Interviewer: The target is methylated-DNA--[protein]-cysteine S-methyltransferase from Bombilactobacillus: MLFRQIYHSPIGEITIIASDKALVGVWLADQKYFAEGLPNQTIKNQANVITQLVDQWLELYFHKSPPLQLQITYNNTRLTPFRQQVWQTLQTVPWGQTITYQQLAQQVANKNYTRAVAQAVSHNPFTLIVPCHRVVGQGHQLTGFAGGLVRKRWLLNWEQ

The starting nanobody is: EVQLVESGGGLVQPGGSLRLSCAASGFTFSSSAMSWVRQAPGKGLEWVATILSVSSLTDYVDSVKGRFTISRDNAKKSLYLQMNSLRAEDTAVYYCAKGDYYGGVDDFDYRGQGTLVTVSS

Predicted complex (target, then binder):
């Protein structure tokens, strides 16, 4: 059984999906890869404890009260050990700061993994919670973002 | 079926202005981000501007900032590009596209046939 809650943000609707035990996804409306990794289960339009924690986290984020990292379990069908490591490393990039794809690859493994890391970043199913918008190209280029480059620029400016 | 029909292109002198229009059908226009992309002769596609369904959020490629304005009319299912202070390098076929620019070349698979803008003295 999955639970769905909608958060209305300045950059569009955010869909939060969780089981009774884990966060399954956080997606922006009209983003690339929306609902990727969603398991084949019944979804209720009803909040649970986990969706409410994410909702409260998003409320803090969009009121410039830098949120504390959520202490919750993440579970999505596209989660692999490599992707988990990339996404966990991303969560260490603080509010208002960025990291390059090469730097992220070096922290996860080494710079030869830059392309594999970029794929993991682009397929992040936990938008904002895992701050993939903070990953940039050389020279602070906004190269790509599943939420779209308009929203990436907005988020980076928002965090300044 | 997504349909996008551009209009308003033509021949204009440097420093001139044009207003492009795009009529959209076959999808919920008011819920979709919309973009303009262009292709100069012998070049690849270049993203020009995007407007989100939250209509106050727009962005532009640096070369057109301050000169071009993207806008939309959800009631008429129409997208617009006001192009001012046109330069020769703005010469291109301009396409209306469904969706935002995510950073990939395949982001604009849903686009119209285009309208030609020629900036020449």
């Amino acid at each position: 059984m999955l639970f769905r809650q909608i958060y209305h943000s300045p950059i569009g609707e955010i869909t939060i999906i969780a089981s009774d035990k884990a966060l399954v996804g956080v997606w922006l409306a009209d983003q690339k890869y929306f609902a990727e990794g969603l398991p084949n289960q019944t979804i209720k339009n009803q909040a649970n404890v986990i969706t409410q924690l994410v909702d409260q986290w998003l409320e803090l984020y969009f009121h410039k009260s830098p949120p504390l990292q959520l202490q919750i379990t993440y579970n999505n069908t596209r989660l692999t050990p490599f992707r988990q490591q990339v996404w966990q490393t991303l969560q260490t990039v603080p509010w208002g700061q960025t990291i390059t794809y090469q730097q992220l690859a070096q922290q996860v493994a080494n710079k030869n993994y830059t392309r594999a890391v970029a794929q993991a970043v682009s397929h992040n199913p936990f938008t904002l919670i895992v701050p993939c918008h903070r990953v940039v190209g050389q020279g602070h280029q906004l190269t790509g973002f599943a939420g779209g480059l308009v929203r990436k620029r907005w988020l980076l400016n928002w965090e300044q | 079926e997504v349909q996008l029909v551009e209009s308003g292109g033509g021949l204009v002198q440097p420093g001139g202005s044009l207003r492009l229009s795009c009529a959209a059908s076959g999808f919920t226009f008011s819920s979709s981000a919309m973009s303009w992309v262009r292709q100069a002769p012998g070049k690849g596609l270049e993203w020009v501007a995007t407007i989100l369904s939250v209509s106050s959020l727009t962005d532009y490629v640096d070369s057109v900032k301050g000169r071009f304005t993207i806008s939309r009319d959800n009631a008429k299912k129409s997208l617009y590009l006001q192009m001012n202070s046109l330069r020769a390098e703005d010469t291109a076929v301009y396409y209306c596209a469904k969706g935002d620019y995510y950073g990939g070349v395949d982001d604009f698979d849903y686009r119209g046939q285009g309208t030609l803008v020629t900036v020449s003295s």

Designer: Every structure here is predicted, and every verdict on binding is computed from those structures rather than measured.

Interviewer: Numbering straight along each chain, the first swap is D59M in the binder's CDR2. What happens?

Designer: D59 rests against the target's V150 and R153 and forms a salt bridge with that arginine. With methionine, the design ranks about the same, so the parent sequence stays. M59 touches both residues and reaches target L149 too, which may offset the lost charge pairing.

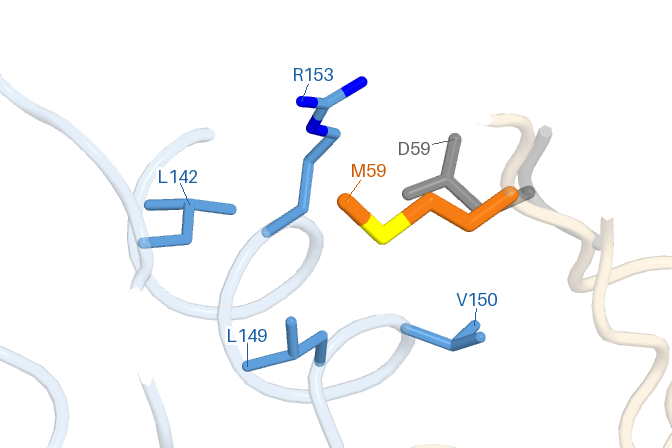
D59M near target L149, V150 and R153, with the old side chain gray, the new one orange and target residues blue. These views use one predicted model apiece and draw its polar contacts as dashes; the discussion ignores those that don't recur across predictions.

Interviewer: What about Y102S, in CDR3?

Designer: Y102 lies against target Q31, K32 and A146 through G148. It hydrogen-bonds to the backbone of target D30, and its own backbone pairs with that of F145. Serine is expected to hurt. The complex can't be modelled reliably, but so small a side chain probably can't span both target loops.

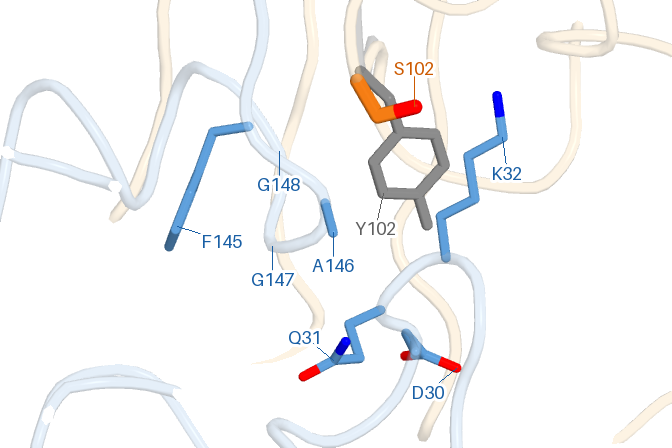
Y102S with target D30 to K32 and F145 to G148.

Interviewer: And Y102M, with a longer side chain?

Designer: It replaces the same ring between those loops, and it also ranks worse. Its placement is uncertain. Methionine offers hydrophobic bulk, so my inference is that the site prefers tyrosine's flat shape, its hydroxyl, or both.

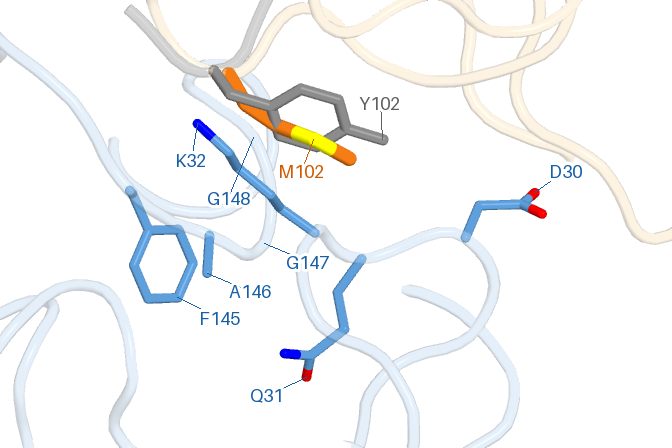
Y102M beside the target loops carrying D30, K32 and A146.

Interviewer: How does G103D fare, one position along?

Designer: G103 only grazes target T143, G144 and L149. Aspartate comes out behind in the prediction. It gains a hydrogen bond to the G144 backbone, but binder Y102 loses its backbone pairing with target F145. The new bond may come at the price of shifting its neighbor.

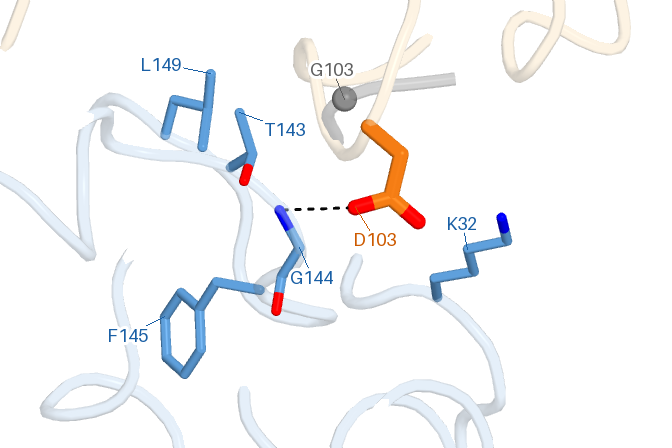
G103D with target K32, T143, G144, F145 and L149.

Interviewer: Back in CDR2, what does D59I do?

Designer: It removes the aspartate that touches target V150 and pairs with R153, and the design ranks far worse. No trustworthy binding geometry emerges. Charge loss alone is an unlikely cause, since methionine is tolerated. Isoleucine branches right next to the backbone, and that shape may fit poorly here.

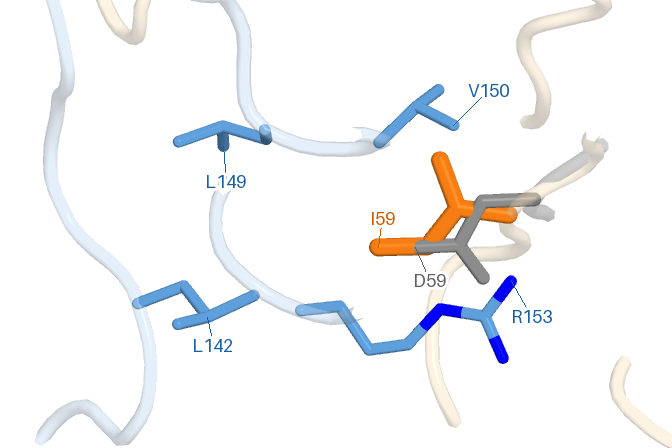
D59I near target L142, L149, V150 and R153.

Interviewer: And D59E?

Designer: This lengthens the acid facing target V150 and R153 by one carbon. The prediction is essentially unchanged, and the parent sequence keeps D59. Glutamate preserves the packing and the salt bridge, suggesting that the site accepts extra length.

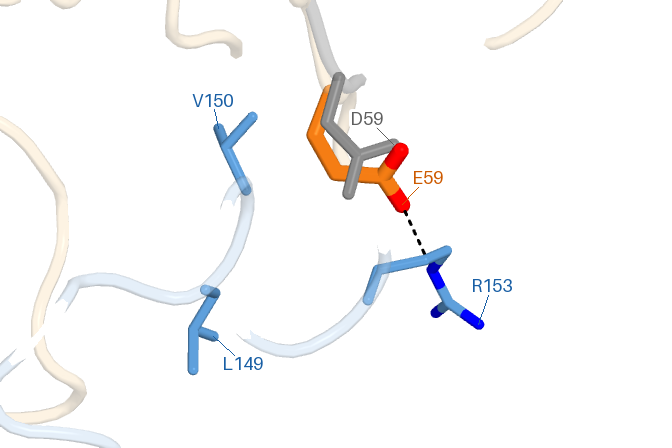
D59E alongside target L149, V150 and R153.

Interviewer: What does the prediction make of D59V?

Designer: Again the aspartate against target V150 and R153 goes, and the swap is computed to be strongly unfavorable. There are no dependable contacts to inspect. Still, valine shares isoleucine's early branch, which methionine and glutamate lack, so shape looks like the better explanation.

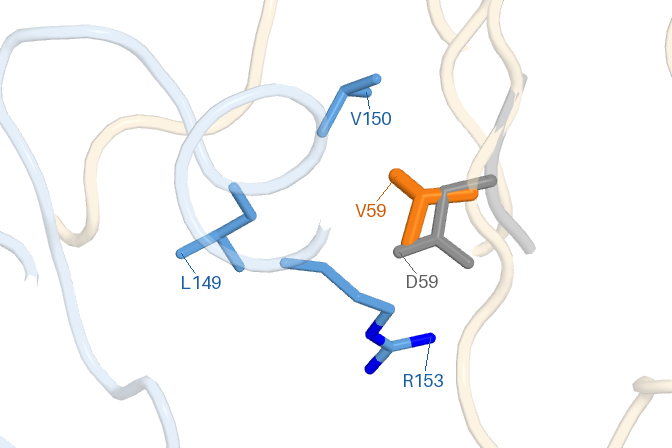
D59V with target L149, V150 and R153.

Interviewer: How about L52W, also in CDR2?

Designer: L52 nestles against V150 and R151 on a target helix. Tryptophan is predicted to impair binding. Where the binder would sit is unclear, but the large ring system may need more room than the helix leaves.

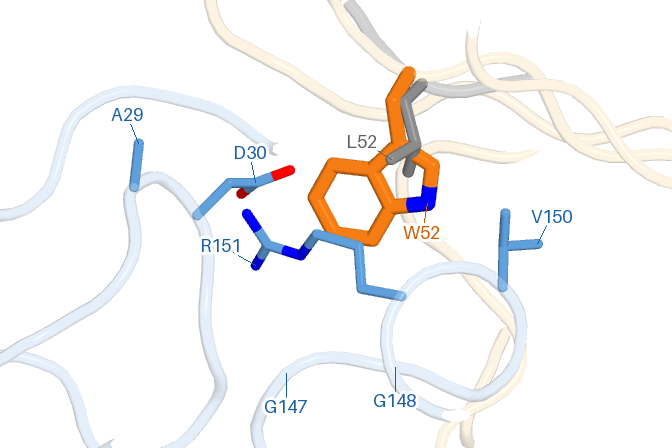
L52W among target D30, G147, G148, V150 and R151.

Interviewer: What happens with Y102G?

Designer: That deletes the side chain lying between the target's D30 to K32 and A146 to G148 stretches. The design falls far behind in the prediction and has no reliable arrangement. Glycine probably leaves a gap and also loosens CDR3, which could explain a larger penalty than serine or methionine incurs.

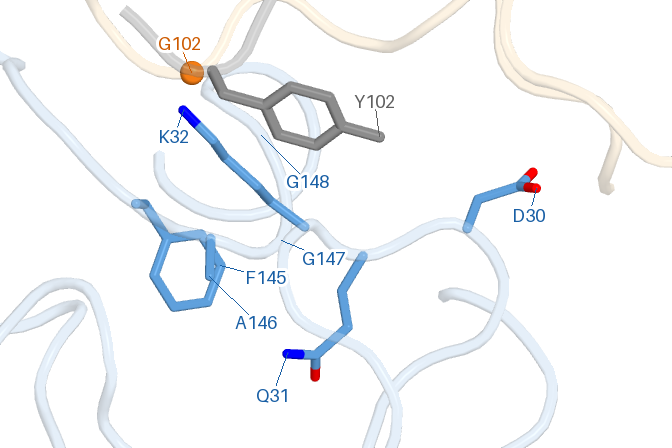
Y102G with target D30 to K32 and F145 to G148.

Interviewer: Over in CDR1, what about A33T?

Designer: A33 hydrogen-bonds to target D30 through its backbone. Threonine is expected to help, and it joins the parent sequence. It keeps that bond and adds one from its hydroxyl to D30. Elsewhere, binder D100 gains hydrogen bonds to the backbone of target L149 and V150, while binder Y102 loses touch with Q31. The benefit may reflect both the direct bond and a better seated CDR3.

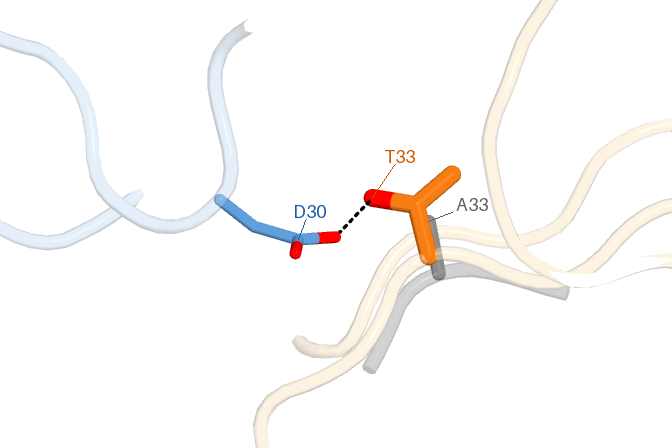
A33T next to target D30.

Interviewer: On that parent sequence, how does G103Y do?

Designer: The glycine now just brushes target T143 and G144. Tyrosine ranks better and is carried forward. Y103 contacts target K32, S122 and G144 through A146, and hydrogen-bonds to the A146 backbone. Binder Y102 regains Q31 and binder D107 settles against K32, although binder D106 loses a salt bridge to that lysine. The ring seems to cover surface that glycine leaves bare and aspartate is too short to reach.

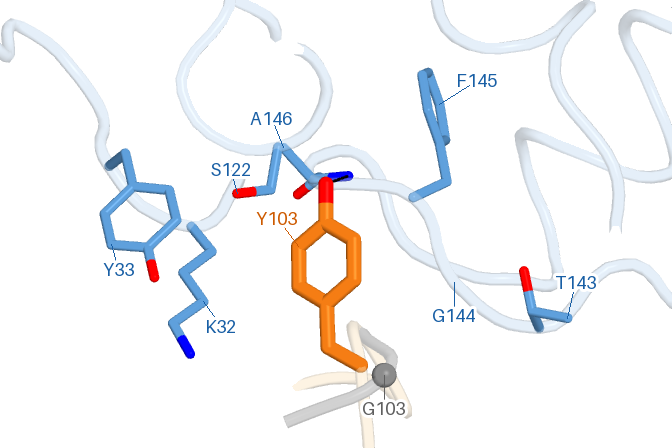
G103Y with target K32, S122, G144, F145 and A146.

Interviewer: What does D59M do with T33 and Y103 in the binder?

Designer: D59 still touches target V150 and forms its salt bridge with R153. This time methionine comes out ahead in the prediction and enters the parent sequence. As before, it lies against target L149, V150 and R153. Now, though, the backbone of binder T58 gains a hydrogen bond to R153, while binder L57 loses contact with target I11. That bond may tip the balance. A swap that is neutral in one background can matter in another.

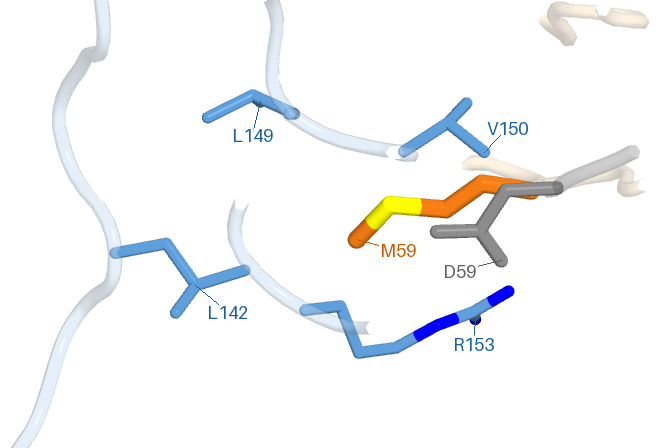
D59M beside target L142, L149, V150 and R153.

Interviewer: What about D107N, in CDR3?

Designer: D107 leans on target K32 and makes a salt bridge with it. The swap is computed to be unfavorable. Asparagine hardly reaches the lysine, and because it is nearly aspartate's size, the missing negative charge is the likely cause.

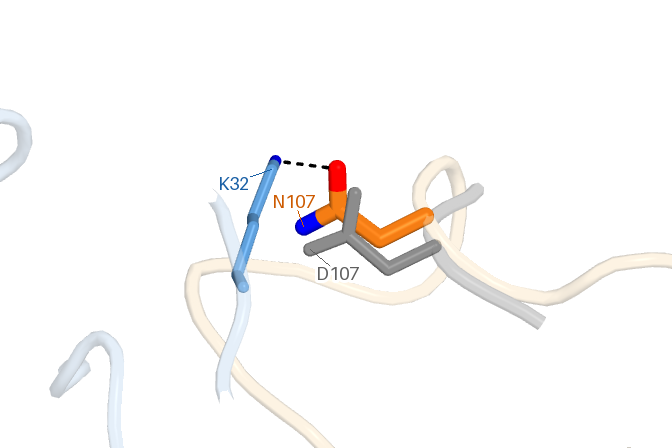
D107N next to target K32.

Interviewer: And T33H?

Designer: T33 bonds to target D30 through both backbone and side chain. Histidine ranks worse. It keeps the backbone bond, presses against D30 and hydrogen-bonds to target R151. However, the side-chain bond to D30 disappears, as does the bond from binder T58 to target R153. The bulkier ring may nudge the binder out of position.

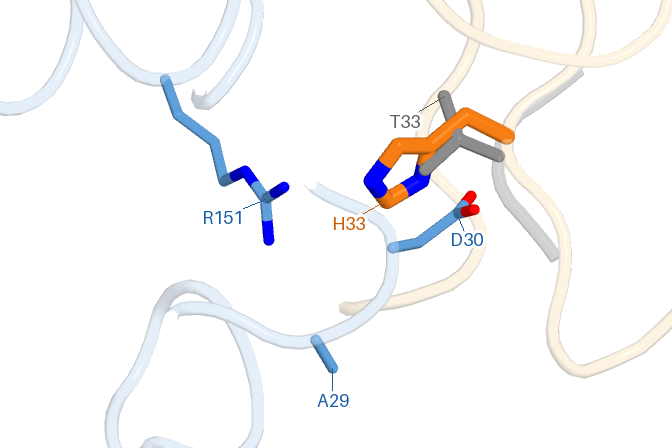
T33H with target A29, D30 and R151.

Interviewer: How does D100V, in CDR3, compare with the parent sequence?

Designer: D100 sits against target G148 and hydrogen-bonds to the backbone of L149 and V150. Valine is predicted to impair binding severely, and the modelled complex is too uncertain to read. Aspartate is well suited to accepting bonds from the exposed backbone amides at the start of a helix. That is probably its role here, and valine's side chain cannot do it.

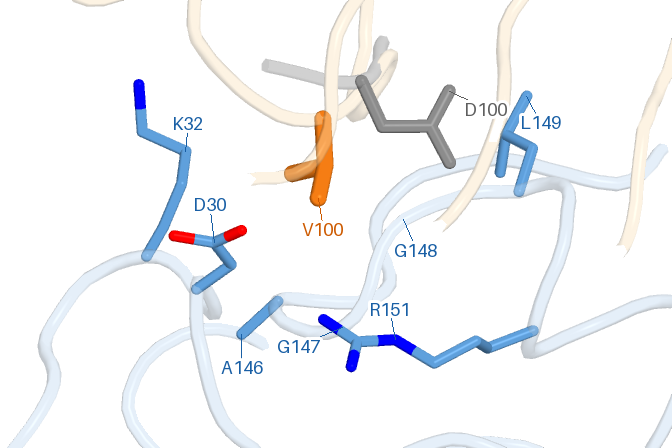
D100V among target G147, G148, L149 and R151.

Interviewer: What about L57K, in CDR2?

Designer: L57 lies against target W154. Lysine is expected to hurt a great deal. Without a credible placement I can only infer why: it may spoil a hydrophobic contact while bringing positive charge toward a helix that already carries R151 and R153.

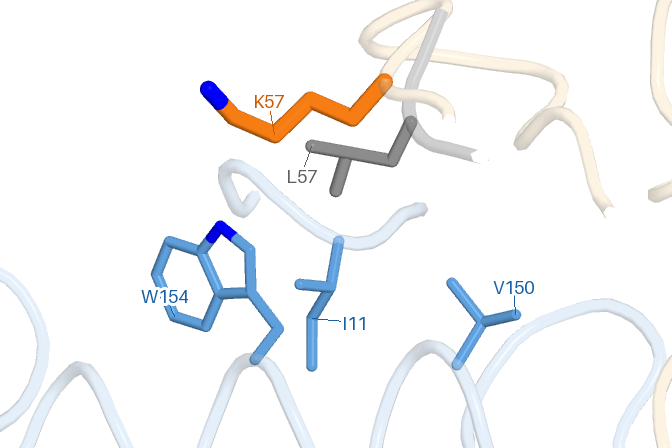
L57K near target I11, V150 and W154.

Interviewer: What does T33N do?

Designer: It replaces the threonine whose backbone and hydroxyl hold target D30. The two designs rank about level, so T33 stays. Asparagine makes the same kinds of bonds to D30, suggesting that a compact hydrogen-bond donor is what counts here.

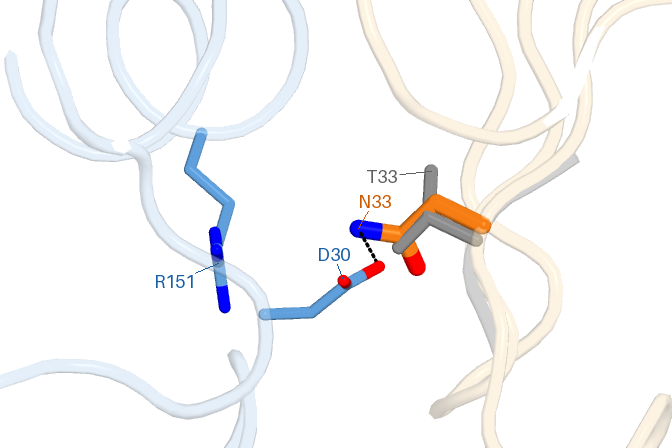
T33N with target D30 and R151.

Interviewer: And D107K?

Designer: D107 is the acid paired with target K32, and reversing its charge ranks far worse. K107 puts a positive charge close to that lysine. Binder T58 also loses its bond to target R153 and binder Y102 its contact with Q31, though binder L57 regains I11. Repulsion plausibly explains why this costs more than neutral asparagine does.

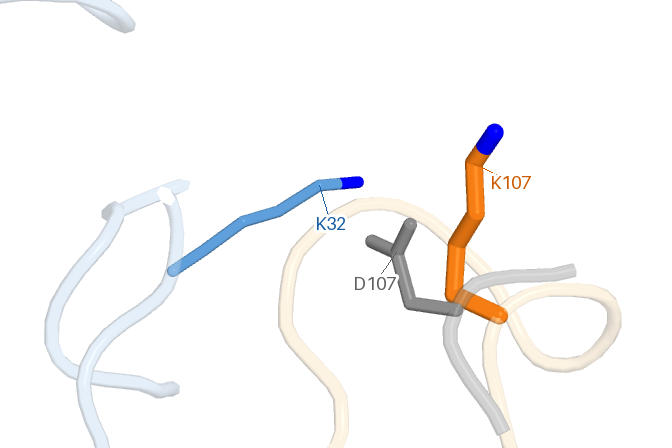
D107K beside target K32.

Interviewer: Which design ranks best overall?

Designer: The one carrying A33T, D59M and G103Y. It ranks far better than the start, and its interface is predicted with confidence. Its sequence is: EVQLVESGGGLVQPGGSLRLSCAASGFTFSSSTMSWVRQAPGKGLEWVATILSVSSLTMYVDSVKGRFTISRDNAKKSLYLQMNSLRAEDTAVYYCAKGDYYYGVDDFDYRGQGTLVTVSS

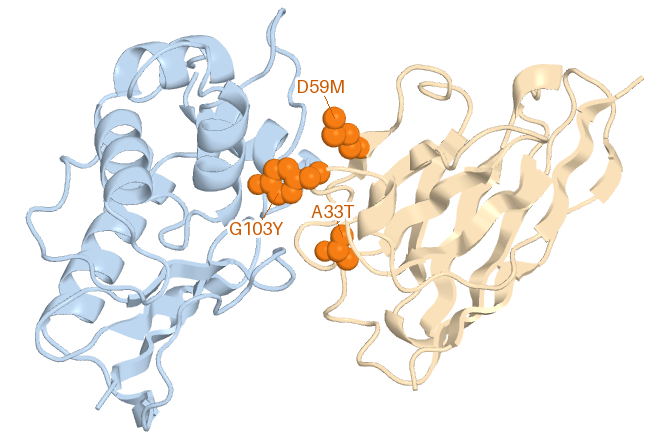
The whole final complex, with the target pale blue, the binder pale orange and the side chains from A33T, D59M and G103Y as orange spheres.

Interviewer: What does this target want from a binder?

Designer: The predictions favor a CDR3 with tyrosines at 102 and 103, covering the target loops around K32 and A146. They favor aspartate at binder position 100 for the backbone of target L149 and V150, and a negative charge at 107 for target K32. In CDR1, position 33 does best with a compact donor for target D30, either threonine or asparagine.

Along the target helix they favor hydrophobic CDR2 side chains: leucine at 52 against V150 and R151, leucine at 57 against W154, and methionine at 59 once T33 and Y103 are present. Binder T50, T58 and Y101 also contact this helix, but no swap tests them.

The predictions argue against valine or isoleucine at 59, bulky rings at 33 or 52, lysine at 57 or 107, and aspartate at 103. They also disfavor giving up the ring at 102 or the acids at 100 and 107.